The problem here is one of mixed chemistry. The target is a DUF4326 domain-containing protein from Nocardia, and the site is mostly loops: exposed backbone, bulky aromatic rings, and acidic and basic side chains close together. A binder has to bury the greasy parts, answer the charges, and satisfy the backbone. Ours is a three-helix minibinder of 75 residues. Structures and outcomes alike are computed, not measured, so hear every binding effect as a prediction drawn from a model.

The target: MPKRVQLTHDQSWNADDRTVIVAEPSRWANPFRAGAHPGATRAAVTDQFRDWLIYSDDAKAAATRAALPELRGMDLACWCAPGSPCHGDVLLALANDENEDRAAG

The starting binder: SAREEFLIFYMHMKGHAWNSADEDPAAALRANAALDELKVLYDAADKLSDKQLEKKFLKIYEKYKDDHAVFLKNN

Co-folded model of the target and the binder:
Amino acid sequence: MPKRVQLTHDQSWNADDRTVIVAEPSRWANPFRAGAHPGATRAAVTDQFRDWLIYSDDAKAAATRAALPELRGMDLACWCAPGSPCHGDVLLALANDENEDRAAG
Amino acid sequence: SAREEFLIFYMHMKGHAWNSADEDPAAALRANAALDELKVLYDAADKLSDKQLEKKFLKIYEKYKDDHAVFLKNN
Repeated sequence: MPKRVQLTHDQSWNADDRTVIVAEPSRWANPFRAGAHPGATRAAVTDQFRDWLIYSDDAKAAATRAALPELRGMDLACWCAPGSPCHGDVLLALANDENEDRAAG
Repeated sequence: SAREEFLIFYMHMKGHAWNSADEDPAAALRANAALDELKVLYDAADKLSDKQLEKKFLKIYEKYKDDHAVFLKNN
């Protein structure tokens, strides 16, 4: 079962070839910064990432969306604590969703 | 190298902002301020010698070294 793993500075995050880093500078990083202002909670920026990735006409969002199959079956590494809202959870869900959107728009 | 240290510090401050965002908004704001300063320096880097870049990076690091230490202790 693919899962989210927590990065640490002691390098546990590079354990095997089934792990993809989704924190910056990765192409999978969340462009919405947590803590940038009082309303930018982890949950809020995760929701922004989800909405951006699913619905945005932005070229980067579309490219990222098209690349999601590359993450199927992979563990995703980010700084987020286990159980915390995280863009890694969005990526896991969308990359491993068998009910792919055939004509979203 | 100074370039590698710059990227590592940037990555650590991004993680620190994330980890602090809900529980310690002041720490998250400081980490994001560090990211803003690092971005400005990165964008200006083409106009700087390696020595000038290193000097400016260390100046930013000194401002936020205690924040960096908190991140390292917790991660």

Each round tries its swaps on the parent, meaning the best design so far.

### Round 1: position 14

The swap is p.Lys14Arg, on helix 1. In the parent, Lys14 packs against the target's Glu24 and forms a salt bridge with it. Should the binder carry p.Lys14Arg, its affinity for the target is predicted to hold roughly steady, so the parent stays. Arg14 still packs on Glu24, but its side chain now hydrogen-bonds to the backbone of Asn30. Both residues are long and positively charged, which may be why little changes.

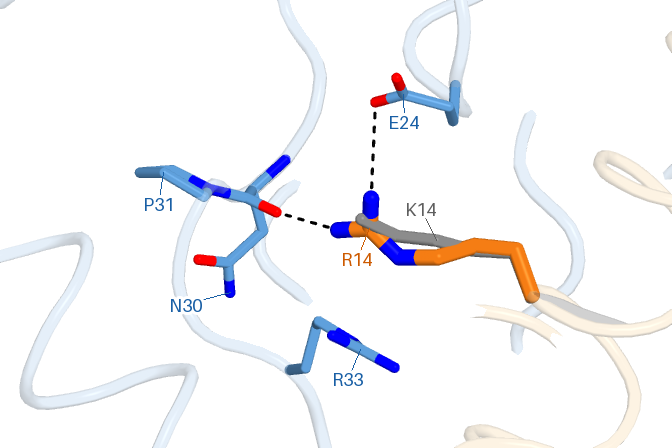
Close-up of p.Lys14Arg near the target's Glu24, Asn30, Pro31 and Arg33, with the old side chain gray, the new one orange and the target blue. Dashes in these pictures mark polar contacts in a single prediction; the text goes by what most predictions agree on, which may be fewer bonds.

### Round 2: positions 22 and 32

Now p.Asp22Asn/p.Asn32Thr. Asp22, on helix 1, packs on Thr41 and Arg42 and pairs its charge with Arg42. Asn32, on helix 2, packs on Ala36 and hydrogen-bonds to the backbone of Ala34 and Gly35. In the p.Asp22Asn/p.Asn32Thr variant, recognition of the target is predicted to be poorer. The parent stands. The model offers no reliable placement, so there are no new contacts to read. Asn22 lacks the charge to pair with Arg42, a likely cost, but the two swaps can't be separated.

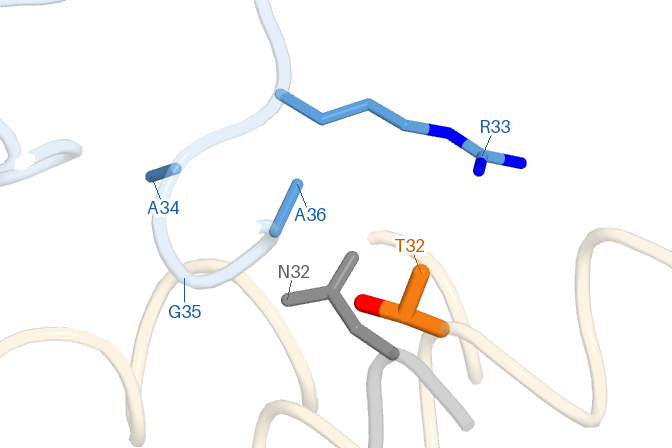
Close-up of p.Asn32Thr near the target's Arg33, Ala34, Gly35 and Ala36.

### Round 3: positions 18 and 69

The swaps are p.Trp18Tyr/p.Ala69Glu. Trp18, on helix 1, packs on Ala34, Arg42, Cys80, Pro85 and Cys86, while its backbone hydrogen-bonds to Arg42. Ala69, on helix 3, has no steady contact with the target. Owing to p.Trp18Tyr/p.Ala69Glu, the complex is expected to stay about as strong as before, and the parent is kept. Tyr18 gives up the packing on Pro85 and Cys86 but gains hydrogen bonds to Thr46 and to the backbone of Pro85. Its hydroxyl may make up for the smaller ring. Glu69 touches nothing steadily.

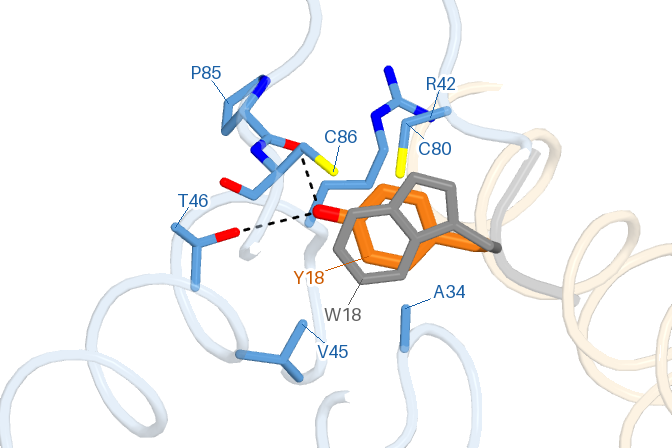
Close-up of p.Trp18Tyr near the target's Ala34, Arg42, Val45, Thr46, Cys80, Pro85 and Cys86.

### Round 4: positions 21 and 36

Here come p.Ala21Thr/p.Asp36Tyr. Ala21, on helix 1, packs on Ala34; Asp36, on helix 2, forms a salt bridge with Arg33. Adding p.Ala21Thr/p.Asp36Tyr to the binder should make binding weaker, by prediction, and we go back to the parent. Again the pose can't be trusted, so new contacts are missing. Tyr36 has no negative charge to offer Arg33, which may hurt, though Thr21 could share the blame.

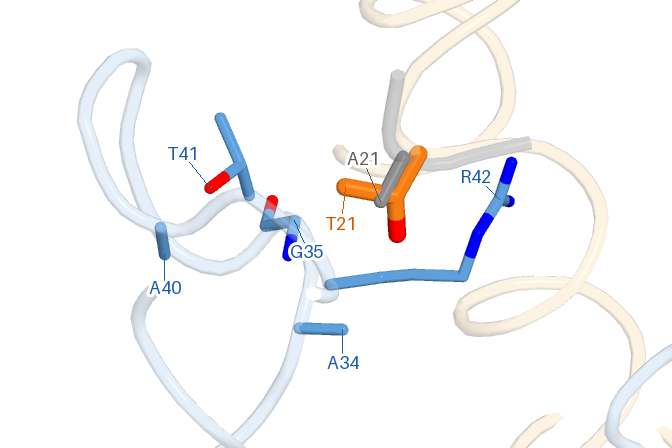
Close-up of p.Ala21Thr near the target's Ala34, Gly35, Ala40, Thr41 and Arg42.

### Round 5: positions 11 and 19

Back on helix 1, we try p.Met11His/p.Asn19Ser. Met11 packs on Trp79, and Asn19 hydrogen-bonds to Arg42 through its backbone. Should the binder carry p.Met11His/p.Asn19Ser, its affinity for the target is predicted to stay about level. The parent remains. His11 packs on Pro25 as well as Trp79, and the binder's His12 now packs on the target's His9. Ser19 keeps the bond to Arg42, plausibly because that bond never depended on the side chain.

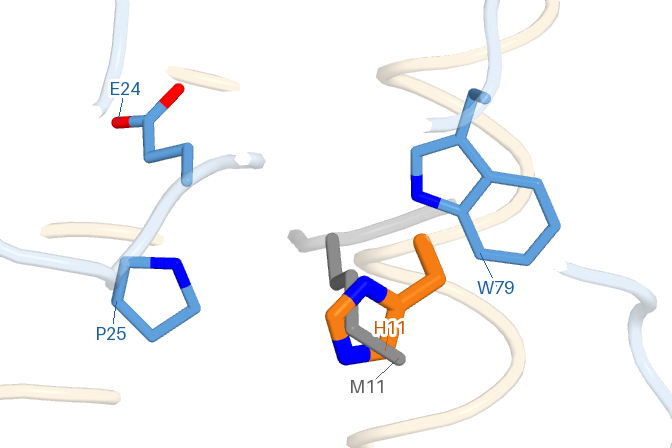
Close-up of p.Met11His near the target's Glu24, Pro25 and Trp79.

### Round 6: positions 29 and 72

The pair is p.Leu29Ile/p.Leu72Gln. Leu29, on helix 2, only grazes Gly35, Ala36 and His37; Leu72, on helix 3, has no steady contact. In the p.Leu29Ile/p.Leu72Gln variant, recognition is predicted to be essentially intact, and the parent isn't replaced. Ile29 still grazes Gly35 and Ala36, and Gln72 reaches nothing steadily. Elsewhere, the binder's Leu7 packs on Trp13 and its Tyr42 on Pro25. Leu and Ile are alike in size and greasiness, which probably explains the calm at position 29.

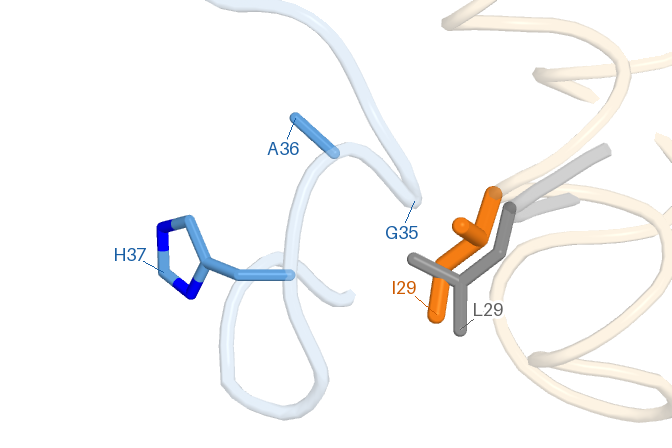
Close-up of p.Leu29Ile near the target's Gly35, Ala36 and His37.

### Round 7: position 23

A single swap, p.Glu23Asp, on helix 1. Glu23 forms a salt bridge with Arg42. Owing to p.Glu23Asp, the complex is modelled as neither clearly stronger nor weaker, so the parent carries on. Asp23 makes only marginal contact with Arg42. It keeps the negative charge on a shorter side chain, and that may be enough here.

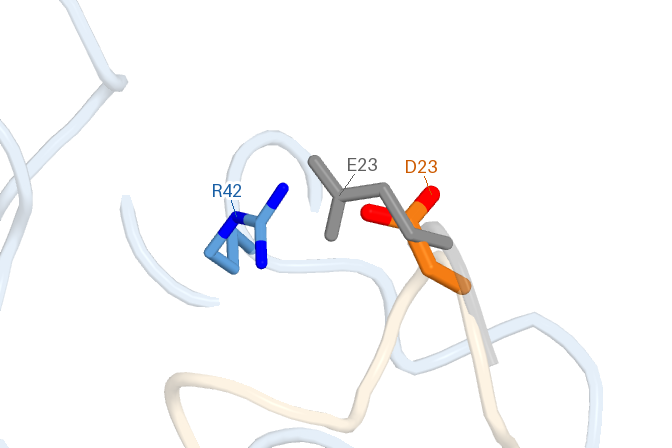
Close-up of p.Glu23Asp near the target's Arg42.

### Round 8: positions 29 and 71

Next, p.Leu29Ser/p.Phe71Trp. Leu29 has its light touch on Gly35, Ala36 and His37; Phe71, on helix 3, has no steady contact in this parent. Adding p.Leu29Ser/p.Phe71Trp should make binding no different, or nearly so, on the prediction. The parent holds its place. Ser29 grazes only Gly35, and Asn32 loses its packing on Ala36. Against that, Trp71 packs on Trp79, Met11 gains a backbone hydrogen bond to Trp79, and Tyr42 packs on Pro25. The new aromatic contact may offset the losses.

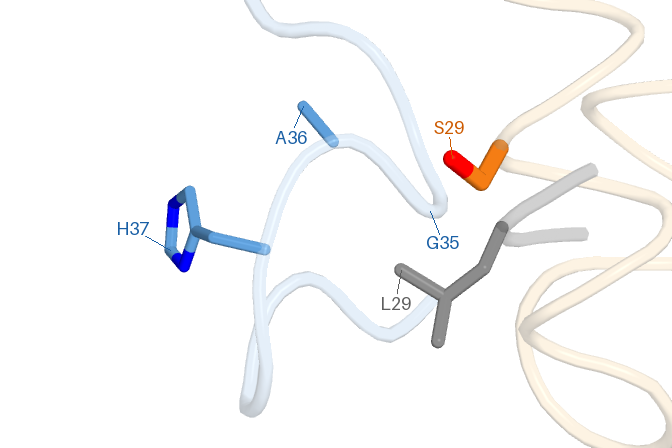
Close-up of p.Leu29Ser near the target's Gly35, Ala36 and His37.

### Round 9: positions 29 and 32

Two neighbors on helix 2: p.Leu29Asn/p.Asn32Glu. Leu29 makes its usual slight contact, while Asn32 packs on Ala36 and hydrogen-bonds to the backbone of Ala34 and Gly35. Should the binder carry p.Leu29Asn/p.Asn32Glu, its affinity for the target is predicted to fall, and the parent survives. No dependable pose comes back. Glu32 puts a charge where a neutral amide sat, a possible cause, but Asn29 changes at the same time.

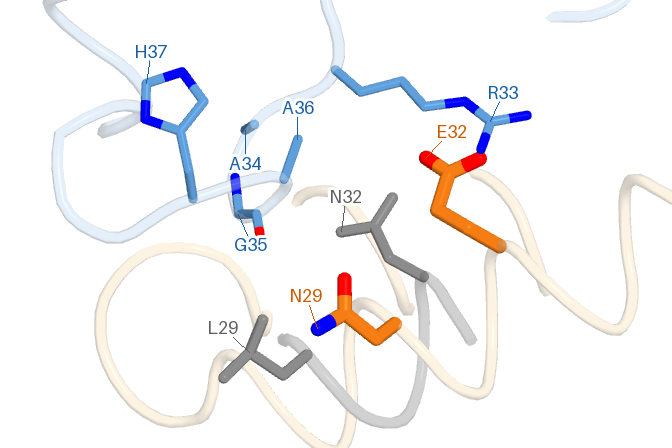
Close-up of p.Leu29Asn/p.Asn32Glu near the target's Arg33, Ala34, Gly35, Ala36 and His37.

### Round 10: positions 2 and 18

We return to position 18 with p.Ala2Ser/p.Trp18Tyr. Ala2, on helix 1, has no steady contact; Trp18 has the broad packing and the backbone bond to Arg42 we saw before. In the p.Ala2Ser/p.Trp18Tyr variant, recognition of the target is predicted to be better, and this becomes the new parent. Tyr18 now packs on Val45 too, and hydrogen-bonds to Thr46 and to the backbone of Pro85 and Cys86. Asn19 adds a bond to the backbone of Trp79. Ser2 touches nothing steadily. Since Tyr18 merely held level alongside Glu69, neither swap can claim the gain alone.

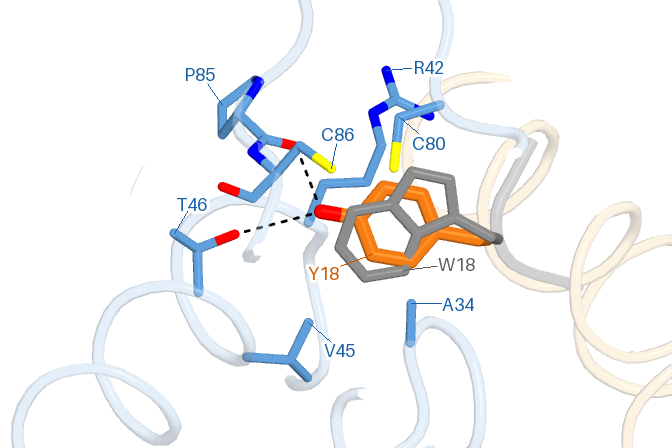
Close-up of p.Trp18Tyr near the target's Ala34, Arg42, Val45, Thr46, Cys80, Pro85 and Cys86.

### Round 11: positions 23 and 29

On the new parent, p.Glu23Leu/p.Leu29Met. Glu23 has its salt bridge with Arg42, and Leu29 its light touch on the loop. Owing to p.Glu23Leu/p.Leu29Met, the complex weakens in the prediction, and the parent stays. Leu23 scarcely meets Arg42 and Met29 scarcely meets Gly35. Tyr18 and Asn19 both lose their backbone bonds to Arg42, while Asn32 gains one to Arg33. Leu23 has no charge for Arg42, a plausible part of the loss.

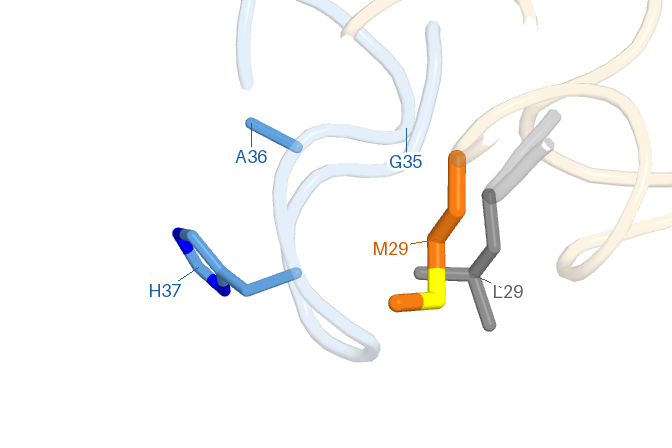
Close-up of p.Leu29Met near the target's Gly35, Ala36 and His37.

### Round 12: position 56

The swap is p.Lys56Ala, on helix 3, where Lys56 has no steady contact with the target. Adding p.Lys56Ala should leave binding about the same, by prediction, and the parent is unchanged. Ala56 makes no steady contact either, so the site probably never feels the lost charge.

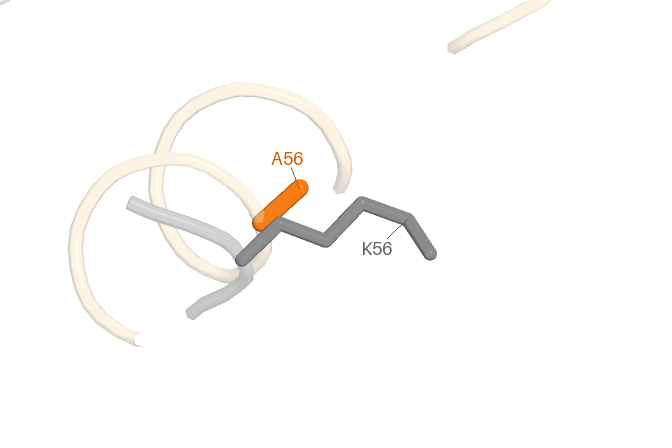
Close-up of p.Lys56Ala, with no target residue close enough to be drawn.

### Round 13: positions 10 and 18

Both swaps sit on helix 1: p.Tyr10Ala/p.Tyr18Arg. Tyr10 packs on Glu24; Tyr18 has the packing and hydrogen bonds from round 10. Should the binder carry p.Tyr10Ala/p.Tyr18Arg, its affinity for the target is predicted to hold about steady, so the parent remains. Ala10 touches nothing steadily. Arg18 keeps the packing on Ala34, Arg42 and Cys80 and the backbone bond to Arg42, but loses the side-chain hydrogen bonds. The contacts don't explain why this costs so little.

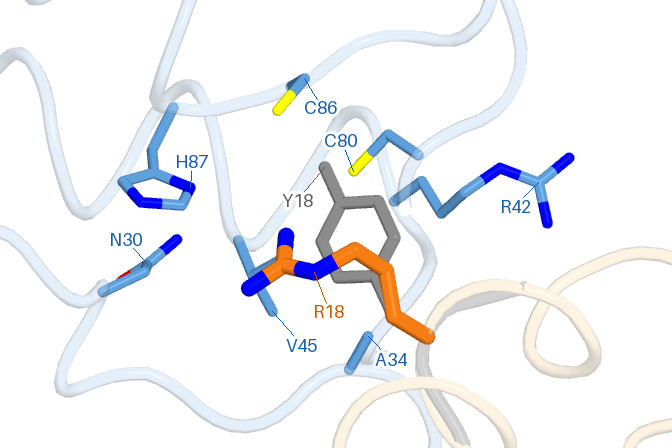
Close-up of p.Tyr18Arg near the target's Asn30, Ala34, Arg42, Val45, Cys80, Cys86 and His87.

### Round 14: position 71

One swap on helix 3, p.Phe71Leu. In this parent Phe71 packs on Trp79. In the p.Phe71Leu variant, recognition is predicted to be poorer, and the parent is retained. Leu71 packs on His9 instead. His12 joins it there and Asn32 gains a hydrogen bond to Arg33, but Lys14 loses its bond to the backbone of Asn30, and Asn75 its backbone bond to His9. Losing an aromatic ring against Trp79 is the likely reason.

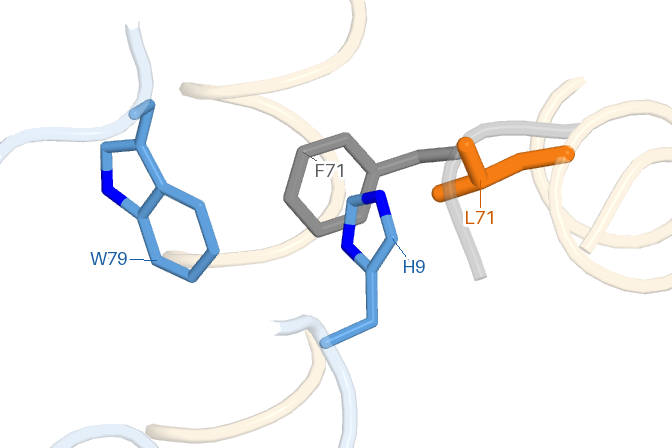
Close-up of p.Phe71Leu near the target's His9 and Trp79.

### Round 15: positions 23 and 28

Now p.Glu23Gln/p.Ala28Tyr. Glu23 pairs with Arg42; Ala28, on helix 2, packs on Gly35. Owing to p.Glu23Gln/p.Ala28Tyr, the complex is predicted to weaken greatly, and we keep the parent. There is no trustworthy pose. Tyr28 is far bulkier than the alanine that sat against Gly35, which may be the larger problem, but Gln23 also drops a charge.

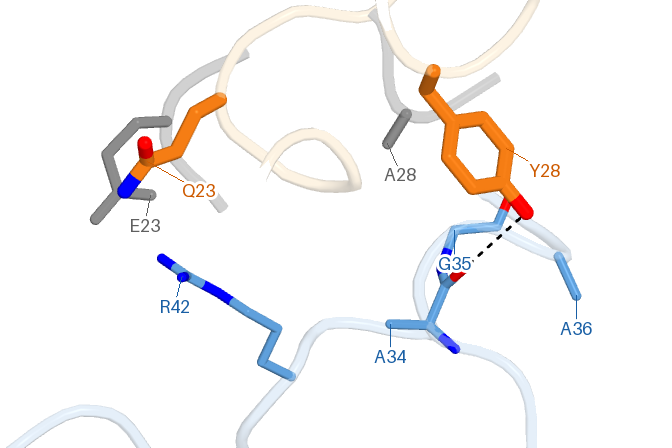
Close-up of p.Glu23Gln/p.Ala28Tyr near the target's Ala34, Gly35, Ala36 and Arg42.

### Round 16: position 58

The swap is p.Leu58Glu, on helix 3, and Leu58 has no steady contact. Adding p.Leu58Glu should make binding little different, the prediction says, and the parent stands. Glu58 has no steady contact either, so its new charge is probably too remote to matter.

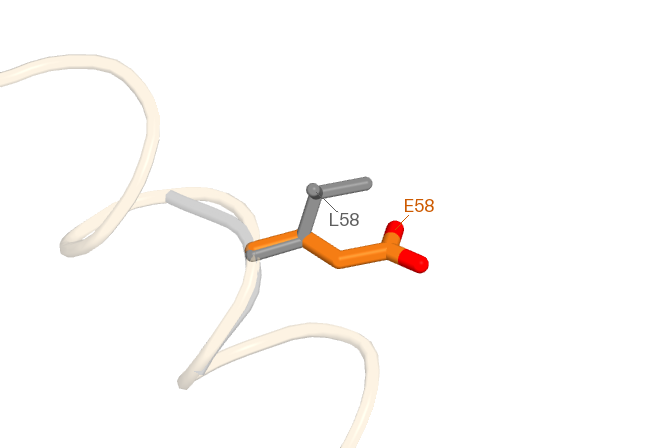
Close-up of p.Leu58Glu, the old binder laid onto the new pose, with no target residue close enough to be drawn.

### Round 17: positions 32 and 71

Here we have p.Asn32Phe/p.Phe71Pro. Asn32 bonds to the backbone of Ala34 and Gly35 and packs on Ala36; Phe71 packs on Trp79. Should the binder carry p.Asn32Phe/p.Phe71Pro, its affinity for the target is predicted to fall, leaving the parent in place. The pose is unreliable once more. Phe32's side chain can't hydrogen-bond as Asn32's does, a likely cost, though Pro71 may add its own.

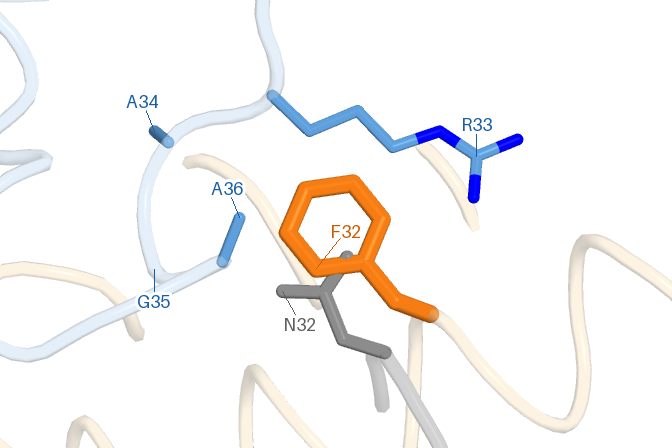
Close-up of p.Asn32Phe near the target's Arg33, Ala34, Gly35 and Ala36.

### Round 18: position 14

We revisit position 14 with p.Lys14Ser. Lys14 packs on Glu24, forms a salt bridge with it, and hydrogen-bonds to the backbone of Asn30. In the p.Lys14Ser variant, recognition of the target is predicted to be much better, and it becomes the parent. Ser14 packs on Glu24 and hydrogen-bonds to its backbone. Tyr10 now hydrogen-bonds to Glu24 and packs on Pro25, and Met11 packs on Ile21. Tyr18 loses its bond to Thr46, and Asn75 its bond to His9. The small serine may simply leave its neighbors more room.

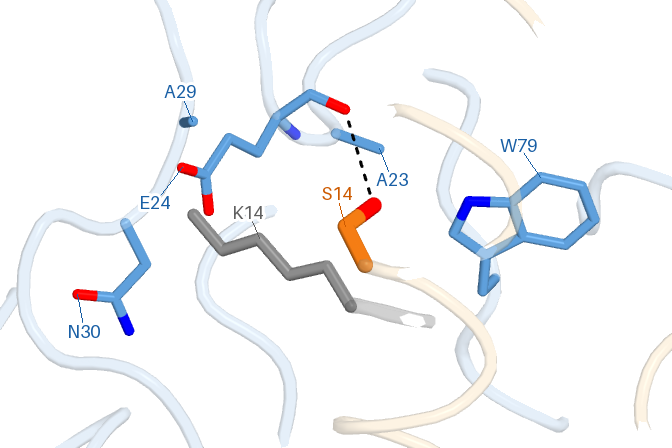
Close-up of p.Lys14Ser near the target's Ala23, Glu24, Ala29, Asn30 and Trp79.

### Round 19: positions 10 and 72

The swaps are p.Tyr10His/p.Leu72His. Tyr10 packs on Glu24 and Pro25 and hydrogen-bonds to Glu24; Leu72 packs on His9. Owing to p.Tyr10His/p.Leu72His, the complex is predicted to weaken severely, and the parent stays. His10 keeps only the packing on Glu24, and Ser14 loses both its contacts there. His72 packs on His9 and hydrogen-bonds to it, Leu7 reaches Pro25, and His12 lets go of His9. Losing tyrosine's hydroxyl near Glu24 may matter, but the pair stays unresolved.

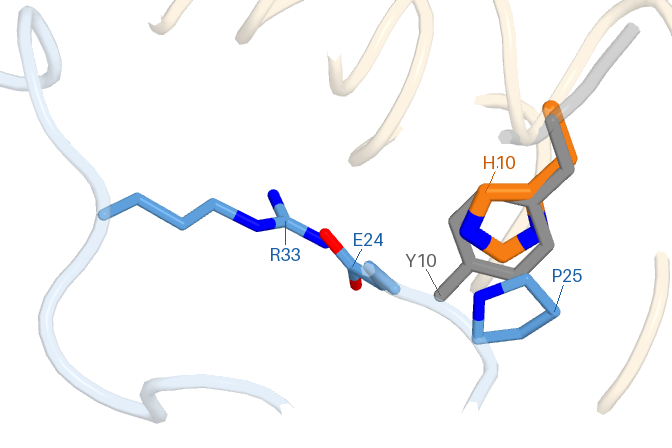
Close-up of p.Tyr10His near the target's Glu24, Pro25 and Arg33.

### What this target wants

The best design is the parent from round 18. It carries p.Ala2Ser, p.Lys14Ser and p.Trp18Tyr, and is predicted to bind far better than the start.

The final binder: SSREEFLIFYMHMSGHAYNSADEDPAAALRANAALDELKVLYDAADKLSDKQLEKKFLKIYEKYKDDHAVFLKNN

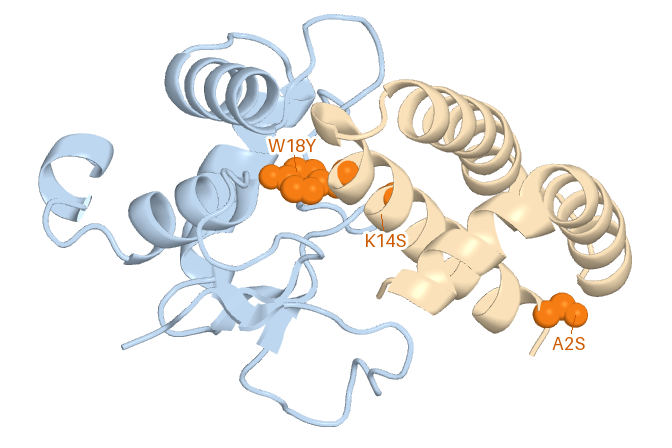
The whole final complex, target pale blue and binder pale orange, with the side chains that differ from the start as orange spheres.

The clearest lesson is at position 14. The predictions favor a small polar serine over a long basic residue, even facing Glu24. Beside it, keep Tyr10, which reaches Glu24 and Pro25; alanine was tolerated there only before Ser14 arrived, and alongside another swap.

Position 71 wants an aromatic ring against Trp79, since leucine alone is predicted to cost affinity. Position 18 is more forgiving: tyrosine sits in the best design, but tryptophan and arginine are not ruled out.

Around Arg42, keep acids at 22 and 23. Aspartate serves at 23, while the neutral replacements all came in weakened pairs. Keep Asp36 for Arg33 and Asn32 for the loop backbone, and keep alanine at 21 and 28, where the helices pack closely on Ala34 and Gly35. That advice is softer, because those swaps were never tested alone.

Positions 56 and 58 look free to change, with no steady contact to lose. What to avoid, on these predictions, is bulk against Gly35, lost charge near the arginines, and trading away the ring that meets Trp79.